Biochemist: The target is a DUF4296 domain-containing protein from Sphingobacteriaceae, possibly a single domain of it: MKHIFILLLSIFMLTACRRHAAPEGILEEKQMVEVLTDLSVVDGYMATLLYSDTLRIQGKNYYATVYKNHNTSKAVFDKSMKYYSLQPVLLDSMYSKVSKRLEAKEKRLNKIYELEQRKKTLVK

The starting binder is a nanobody: QLQLVESGGGLVQAGGSLRLSCTASGSYLAIGWFRQGPGKEREFVASIGRFFGNTYYVDSVKGRFTISRDNAKNTLYLQMNSLKSEDTAVYYCAAGYEDDDRLYLHWGKGTRVTVSS

Predicted starting complex, target first:
Amino acid sequence: MKHIFILLLSIFMLTACRRHAAPEGILEEKQMVEVLTDLSVVDGYMATLLYSDTLRIQGKNYYATVYKNHNTSKAVFDKSMKYYSLQPVLLDSMYSKVSKRLEAKEKRLNKIYELEQRKKTLVK
Amino acid sequence: QLQLVESGGGLVQAGGSLRLSCTASGSYLAIGWFRQGPGKEREFVASIGRFFGNTYYVDSVKGRFTISRDNAKNTLYLQMNSLKSEDTAVYYCAAGYEDDDRLYLHWGKGTRVTVSS
Repeated sequence: MKHIFILLLSIFMLTACRRHAAPEGILEEKQMVEVLTDLSVVDGYMATLLYSDTLRIQGKNYYATVYKNHNTSKAVFDKSMKYYSLQPVLLDSMYSKVSKRLEAKEKRLNKIYELEQRKKTLVK
Repeated sequence: QLQLVESGGGLVQAGGSLRLSCTASGSYLAIGWFRQGPGKEREFVASIGRFFGNTYYVDSVKGRFTISRDNAKNTLYLQMNSLKSEDTAVYYCAAGYEDDDRLYLHWGKGTRVTVSS
């Protein structure tokens, strides 16, 4: 009985120490960083499409795909962005993590792009 | 539904500066600046990411042009410094918007920039 009370108190203290846990309907910090990272990758693809199209670009909405892949929605993300924007120190920390993730993705994408260009040259 | 209105073009001497504005009346996913010089194809100039605010520039304007956005005014800016005669063009704002899971590109009417020697 004493060990059960100690365990329950420890669980309560762990949950109480998670004061950074997001409110209901707000993405948790880790999820927000992952979603922001993937949305930022899509921003890069959109910039690439803008480079190549002088009249019209028609294609899949890759932003919607990001929300779907993270089991969330534009509405939940927009609320979450508003919430975190009121906490500039926390938001800056999250953006620092996003920046590191983007650098890693950029290095990988550059390698993939380089391999695809060699493929096209060899086919010629 | 989406409307893009550019402003801020004009005549400026080489080495001078201009700031272009593009005000959007509606939602968009991605936004940027293009230009078309005399006898040239339209080319990309700069864009800014909606979510992280990461910026992209064509090499010829890096260090001279700065793209920025004011979300409260739904307005995109292009600060153009150290202007050269080769920057003479009609500058277009262009925005990607979604309709029924499809992405479309919408263009403004353009604003003329003339850089004299």

Where do they meet?

Structural biologist: On a largely helical surface. Numbering each chain sequentially, rather than by an antibody scheme, binder F51 sits against target L39, Y63 and F77, and its backbone hydrogen-bonds to target D43 and Y95. The binder also covers target M46, L50 and Y51 and reaches the loop around target N61. All structures and binding outcomes here come from a computational model, not from measurement.

Biochemist: Call the best design so far the template. What about F to Y at binder position 51?

Structural biologist: Predicted binding is weaker. The mutant has no reliable pose, so contacts cannot show why the added hydroxyl is costly here.

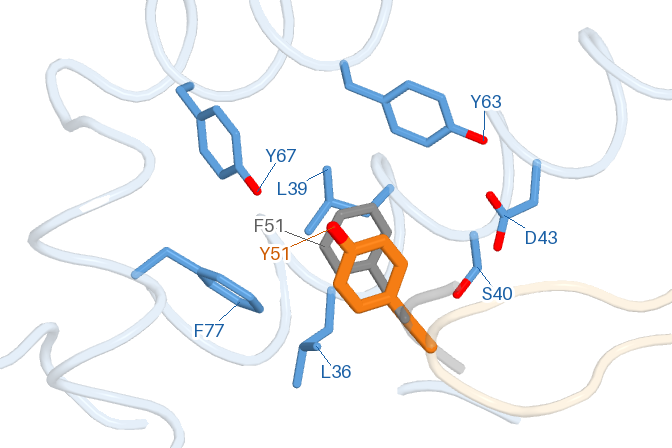
F to Y at position 51 near target L39, Y63 and F77, with the old side chain gray, the new one orange and target residues blue. These views use one predicted model apiece and draw its polar contacts as dashes; the description keeps to bonds found in a majority of the models.

Biochemist: And F to N at position 52 with G to V at 96?

Structural biologist: Binder F52 touches target S40, Y95, V98, S99 and L102, while G96 has no consistent partner. The pair is expected to help greatly, and this becomes the template. N52 stays against target S40 and makes a backbone hydrogen bond to D43, and V96 meets target M46, L50 and I57. A compact polar residue may suit the first spot, and valine may fill hydrophobic space that glycine leaves empty, but I cannot separate their effects.

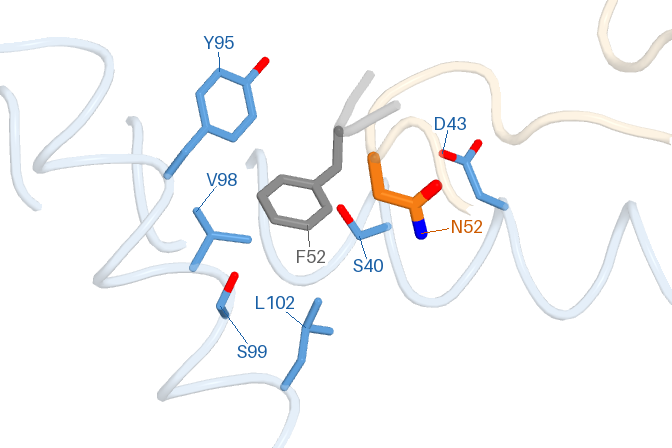
F to N at position 52, with target S40, D43 and Y95.

Biochemist: What does F to S at position 51 do?

Structural biologist: It removes the ring lying against target L39, Y63 and F77, and gives a far poorer predicted binder. The pose is uncertain, but serine is probably too small and polar for that hydrophobic pocket.

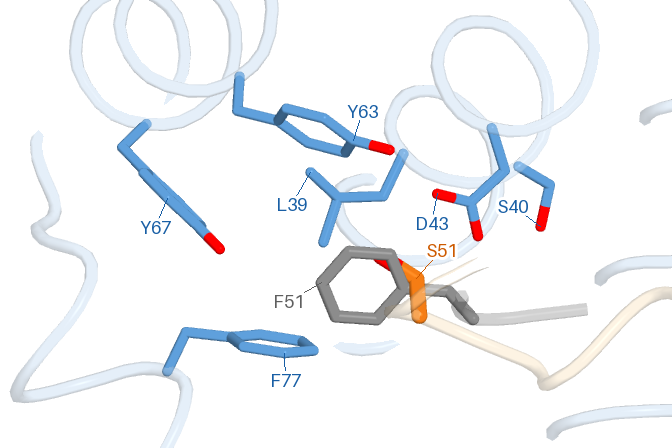
F to S at position 51, with target L39, Y63 and F77.

Biochemist: And F to I at position 51?

Structural biologist: The same ring contacts are at stake, and predicted binding is much weaker, again without a dependable pose. Hydrophobicity alone seems insufficient, since branched isoleucine lacks the reach and flat face of a ring.

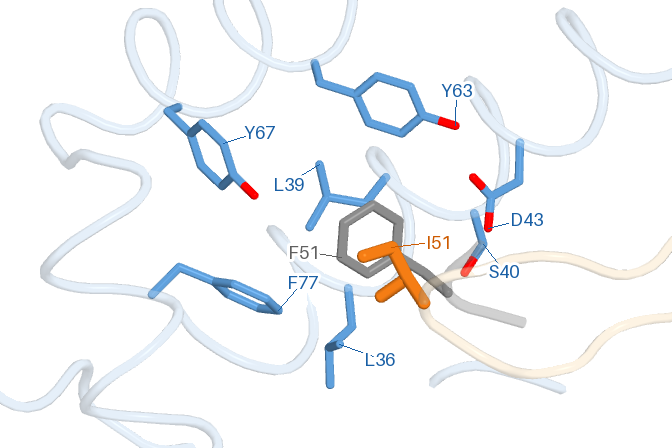
F to I at position 51, beside target L36, L39, Y63 and F77.

Biochemist: How about Y to E at position 104?

Structural biologist: Binder Y104 only grazes target I57. The change is expected to help and is carried forward. E104 forms a salt bridge with target R56, and binder L103 gains contact with target N61. Trading a marginal contact for a charge pair plausibly accounts for the gain in this template.

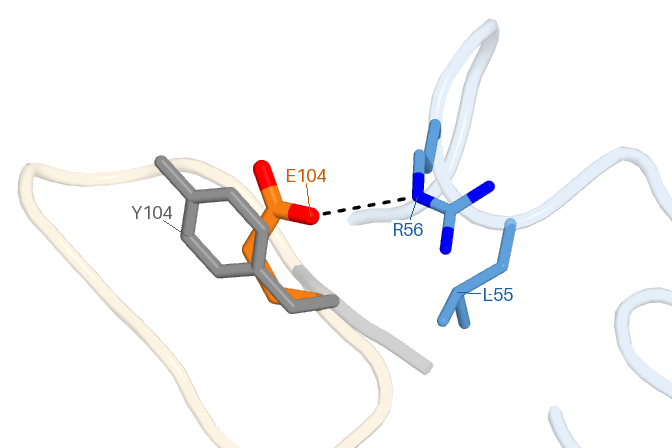
Y to E at position 104, with target L55 and R56.

Biochemist: What about F to Y at position 51 with E to L at 98?

Structural biologist: Binder F51 lies against target L39, D43, Y63 and F77, and E98 hydrogen-bonds to target N61. This mutant is a poorer predicted binder. Y51 stays in the pocket and hydrogen-bonds to target Y67, but loses the backbone bond to Y95. L98 touches target K60 and N61 without glutamate's hydrogen bond. Those losses may outweigh the gain, though either change could be responsible.

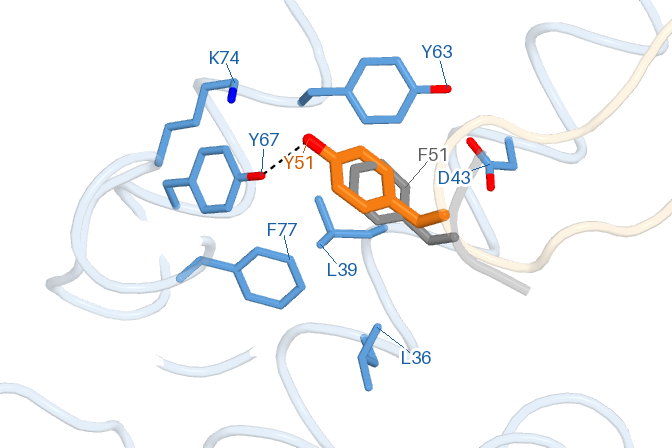
F to Y at position 51, among target L39, Y63, Y67 and F77.

Biochemist: And N to A at position 52 with V to A at 96?

Structural biologist: Binder N52 engages target S40 and D43, and V96 now touches target M46 and L55. Predicted binding is about the same, so the template stays. A52 meets target Y95, and A96 keeps target L55. Neither asparagine nor valine appears essential, although the changes could offset each other.

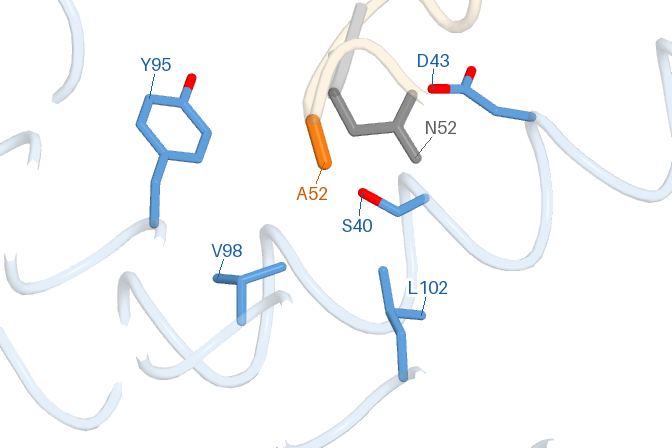
N to A at position 52, with target S40, D43 and Y95.

Biochemist: Take L to S at position 29, R to S at 50, F to Y at 51 and E to D at 98 together.

Structural biologist: Binder L29 rests on target N61 and Y63, R50 makes a backbone hydrogen bond to target D43, F51 fills its pocket, and E98 bonds to target N61. The combination is expected to hurt badly. No trustworthy pose emerges. Shortening both 29 and 98 might loosen the hold around target N61, but that is conjecture.

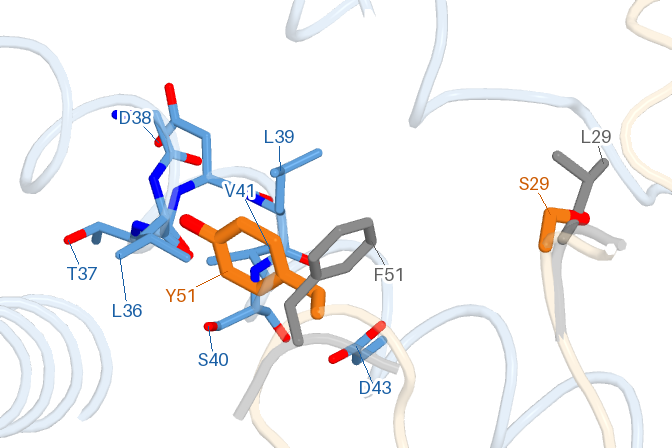
F to Y at position 51 and L to S at 29, with the mutant overlaid on the template's pose near target L36, L39, S40 and D43.

Biochemist: What about R to S at position 50, F to Y at 51, N to I at 54 and L to F at 105?

Structural biologist: Binder R50 puts its positive charge near target K74, F51 occupies the pocket, N54 has no lasting contact, and L105 touches target L55. Predicted binding is stronger, and all four changes enter the template.

S50 keeps the backbone bond to target D43 without the like charge. Y51 retains the pocket, reaches target L36 and hydrogen-bonds to Y67. F105 spans target L50 and L55, while I54 still lacks a steady partner. Binder N52 also gains a hydrogen bond to the backbone of target S40. Less repulsion and fuller packing are plausible reasons, but no change is isolated, and tyrosine at 51 also appears in poorer predicted binders.

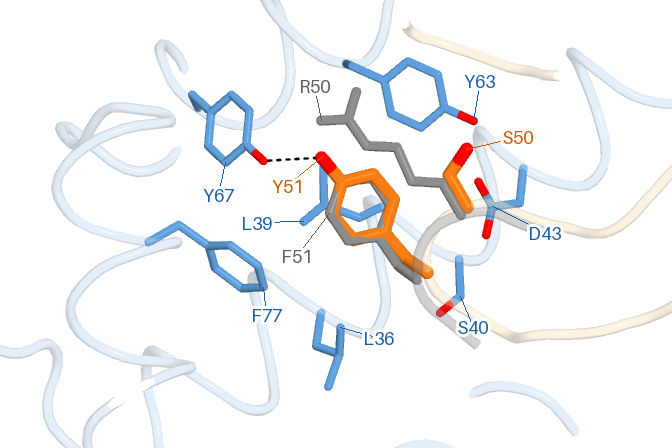
F to Y at position 51 and R to S at 50, with target L36, D43, Y63 and Y67.

Biochemist: What happens with F to T at position 105?

Structural biologist: That ring covers target L50 and L55, and replacing it makes predicted binding far weaker. T105 merely brushes target R56, and binder E104 loses its salt bridge. A large hydrophobic side chain probably both covers the leucine patch and steadies its neighbor.

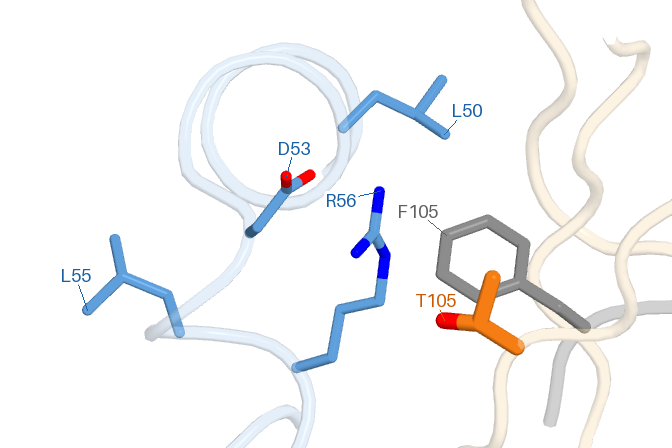
F to T at position 105, with target L50, L55 and R56.

Biochemist: And Y to I at position 51 with N to R at 52?

Structural biologist: Binder Y51 fills the pocket and bonds to target Y67, while N52 bonds to target S40 and D43. The result is a much poorer predicted binder. I51 loses target L36, Y67 and F77. R52 turns to target V98 and S99, and the salt bridge from binder E104 disappears. The underfilled pocket fits the earlier isoleucine result, though arginine may contribute.

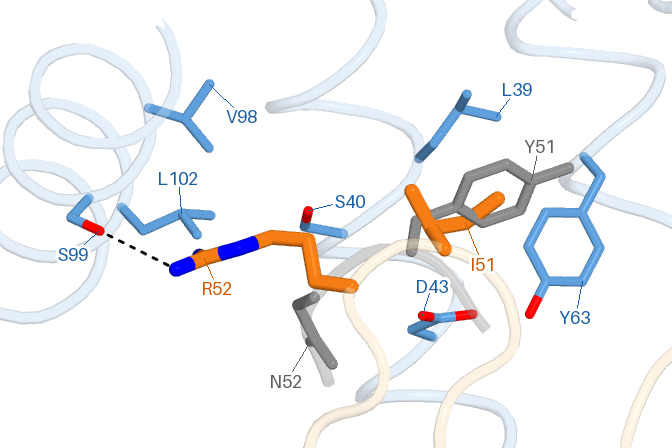
Y to I at position 51 and N to R at 52, with target L39, Y63, V98 and S99.

Biochemist: How does I to M at position 31 fare with N to F at 52?

Structural biologist: Binder I31 hardly reaches target L50, whereas N52 is hydrogen-bonded at target S40 and D43. These changes are expected to hurt greatly, and the mutant cannot be placed reliably. Phenylalanine may be too bulky beside binder Y51, but I cannot exclude an effect of the methionine.

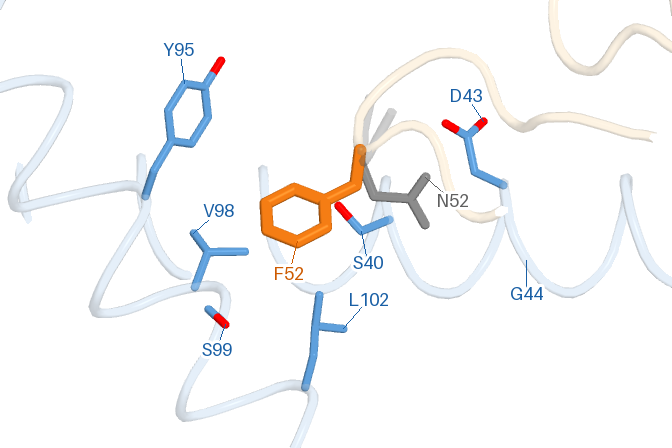
N to F at position 52, with target S40, D43, Y95 and V98.

Biochemist: What about E to Y at position 104?

Structural biologist: Binder E104 pairs with target R56. With tyrosine restored, predicted binding is essentially unchanged, and the template keeps glutamate. Y104 only skims target L55, so the contacts do not explain the tie. Glutamate's earlier advantage seems to depend on the surrounding sequence.

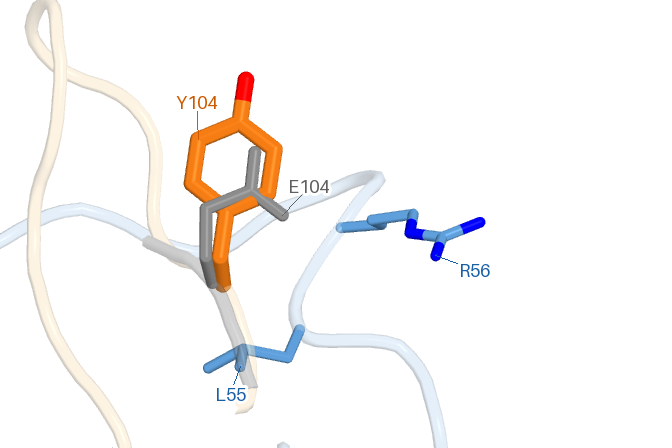
E to Y at position 104, beside target L55 and R56.

Biochemist: And N to F at position 52 with E to G at 104?

Structural biologist: Binder N52 holds target S40 and D43, and E104 holds target R56. Predicted binding is much weaker, with no convincing pose. Since tyrosine can replace E104, suspicion falls again on F52, although glycine could also make the binder's loop too flexible.

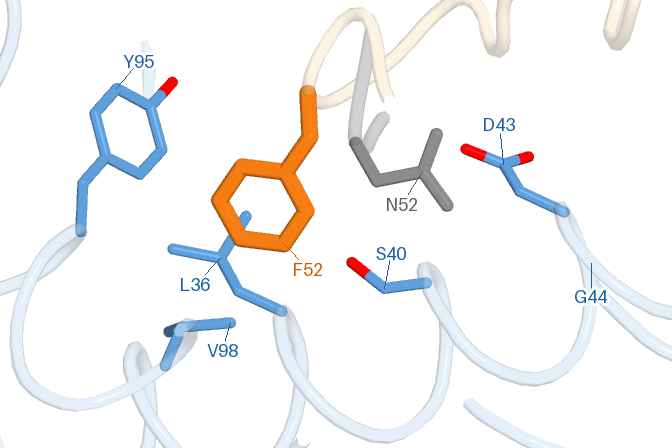
N to F at position 52, near target S40, D43 and G44.

Biochemist: What does V to Y at position 96 do?

Structural biologist: The valine sits against target M46 and L55, and the change is expected to hurt. Y96 touches target M46, L49, L50 and R56 and hydrogen-bonds to the R56 backbone. However, binder L29 loses target N61, binder L103 loses target L55, and the salt bridge goes. The large ring seems to win its contacts by displacing others.

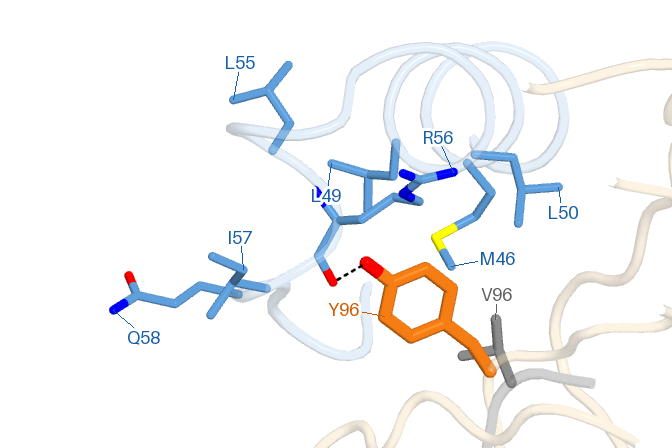
V to Y at position 96, with target M46, L49, L50 and R56.

Biochemist: Consider S to K at position 47, S to M at 50, Y to W at 56 and E to K at 98.

Structural biologist: Binder S47 lightly contacts target A47 and L50, S50 bonds through its backbone to target D43, Y56 rests on target A47, and E98 bonds to target N61. This is a far poorer predicted binder. Its pose is unresolved, so crowding by larger side chains and repulsion near target K60 are only guesses.

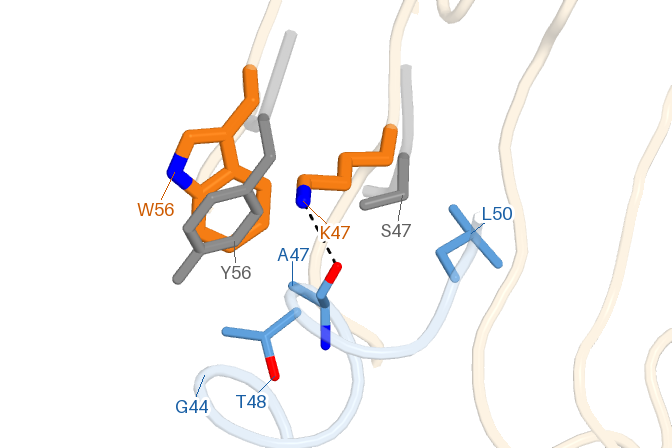
S to K at position 47 and Y to W at 56, with target G44, A47 and L50.

Biochemist: Which design is best overall?

Structural biologist: The template carrying S50, Y51, N52, I54, V96, E104 and F105. It is a far better predicted binder than the start, and its interface is modelled with confidence.

Its sequence is: QLQLVESGGGLVQAGGSLRLSCTASGSYLAIGWFRQGPGKEREFVASIGSYNGITYYVDSVKGRFTISRDNAKNTLYLQMNSLKSEDTAVYYCAAVYEDDDRLEFHWGKGTRVTVSS

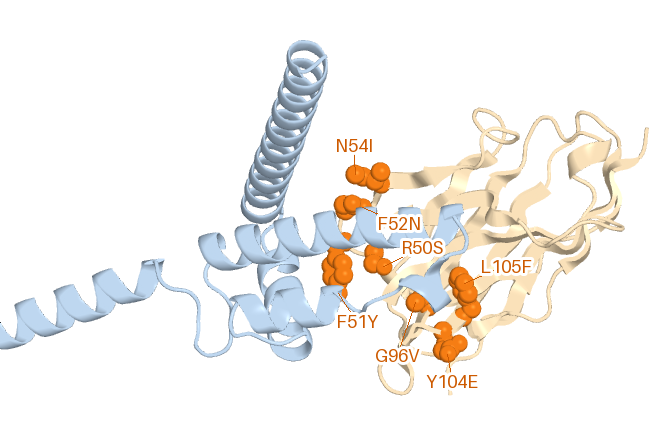
The whole final complex, with the target pale blue, the binder pale orange and side chains that differ from the start as orange spheres.

Biochemist: So what does this target want from a binder?

Structural biologist: The predictions favor an aromatic ring at binder position 51, against target L39, Y63 and F77. Phenylalanine suits it, while tyrosine comes out ahead only alongside certain other changes. Compact neighbors at 50 and 52 appear suitable, with the backbone of this stretch hydrogen-bonding to target D43.

On the patch of target M46, L50 and L55, they favor a large hydrophobic residue at binder 105 and a small one at 96. Binder L29, E98 and L103 hold the loop around target N61, while an acid at 104 facing target R56 is useful in some contexts.

They disfavor serine or isoleucine at binder 51, threonine at 105 and tyrosine at 96. Bulky residues at 52 and replacements for E98 also look best avoided, though that evidence comes only from combined changes.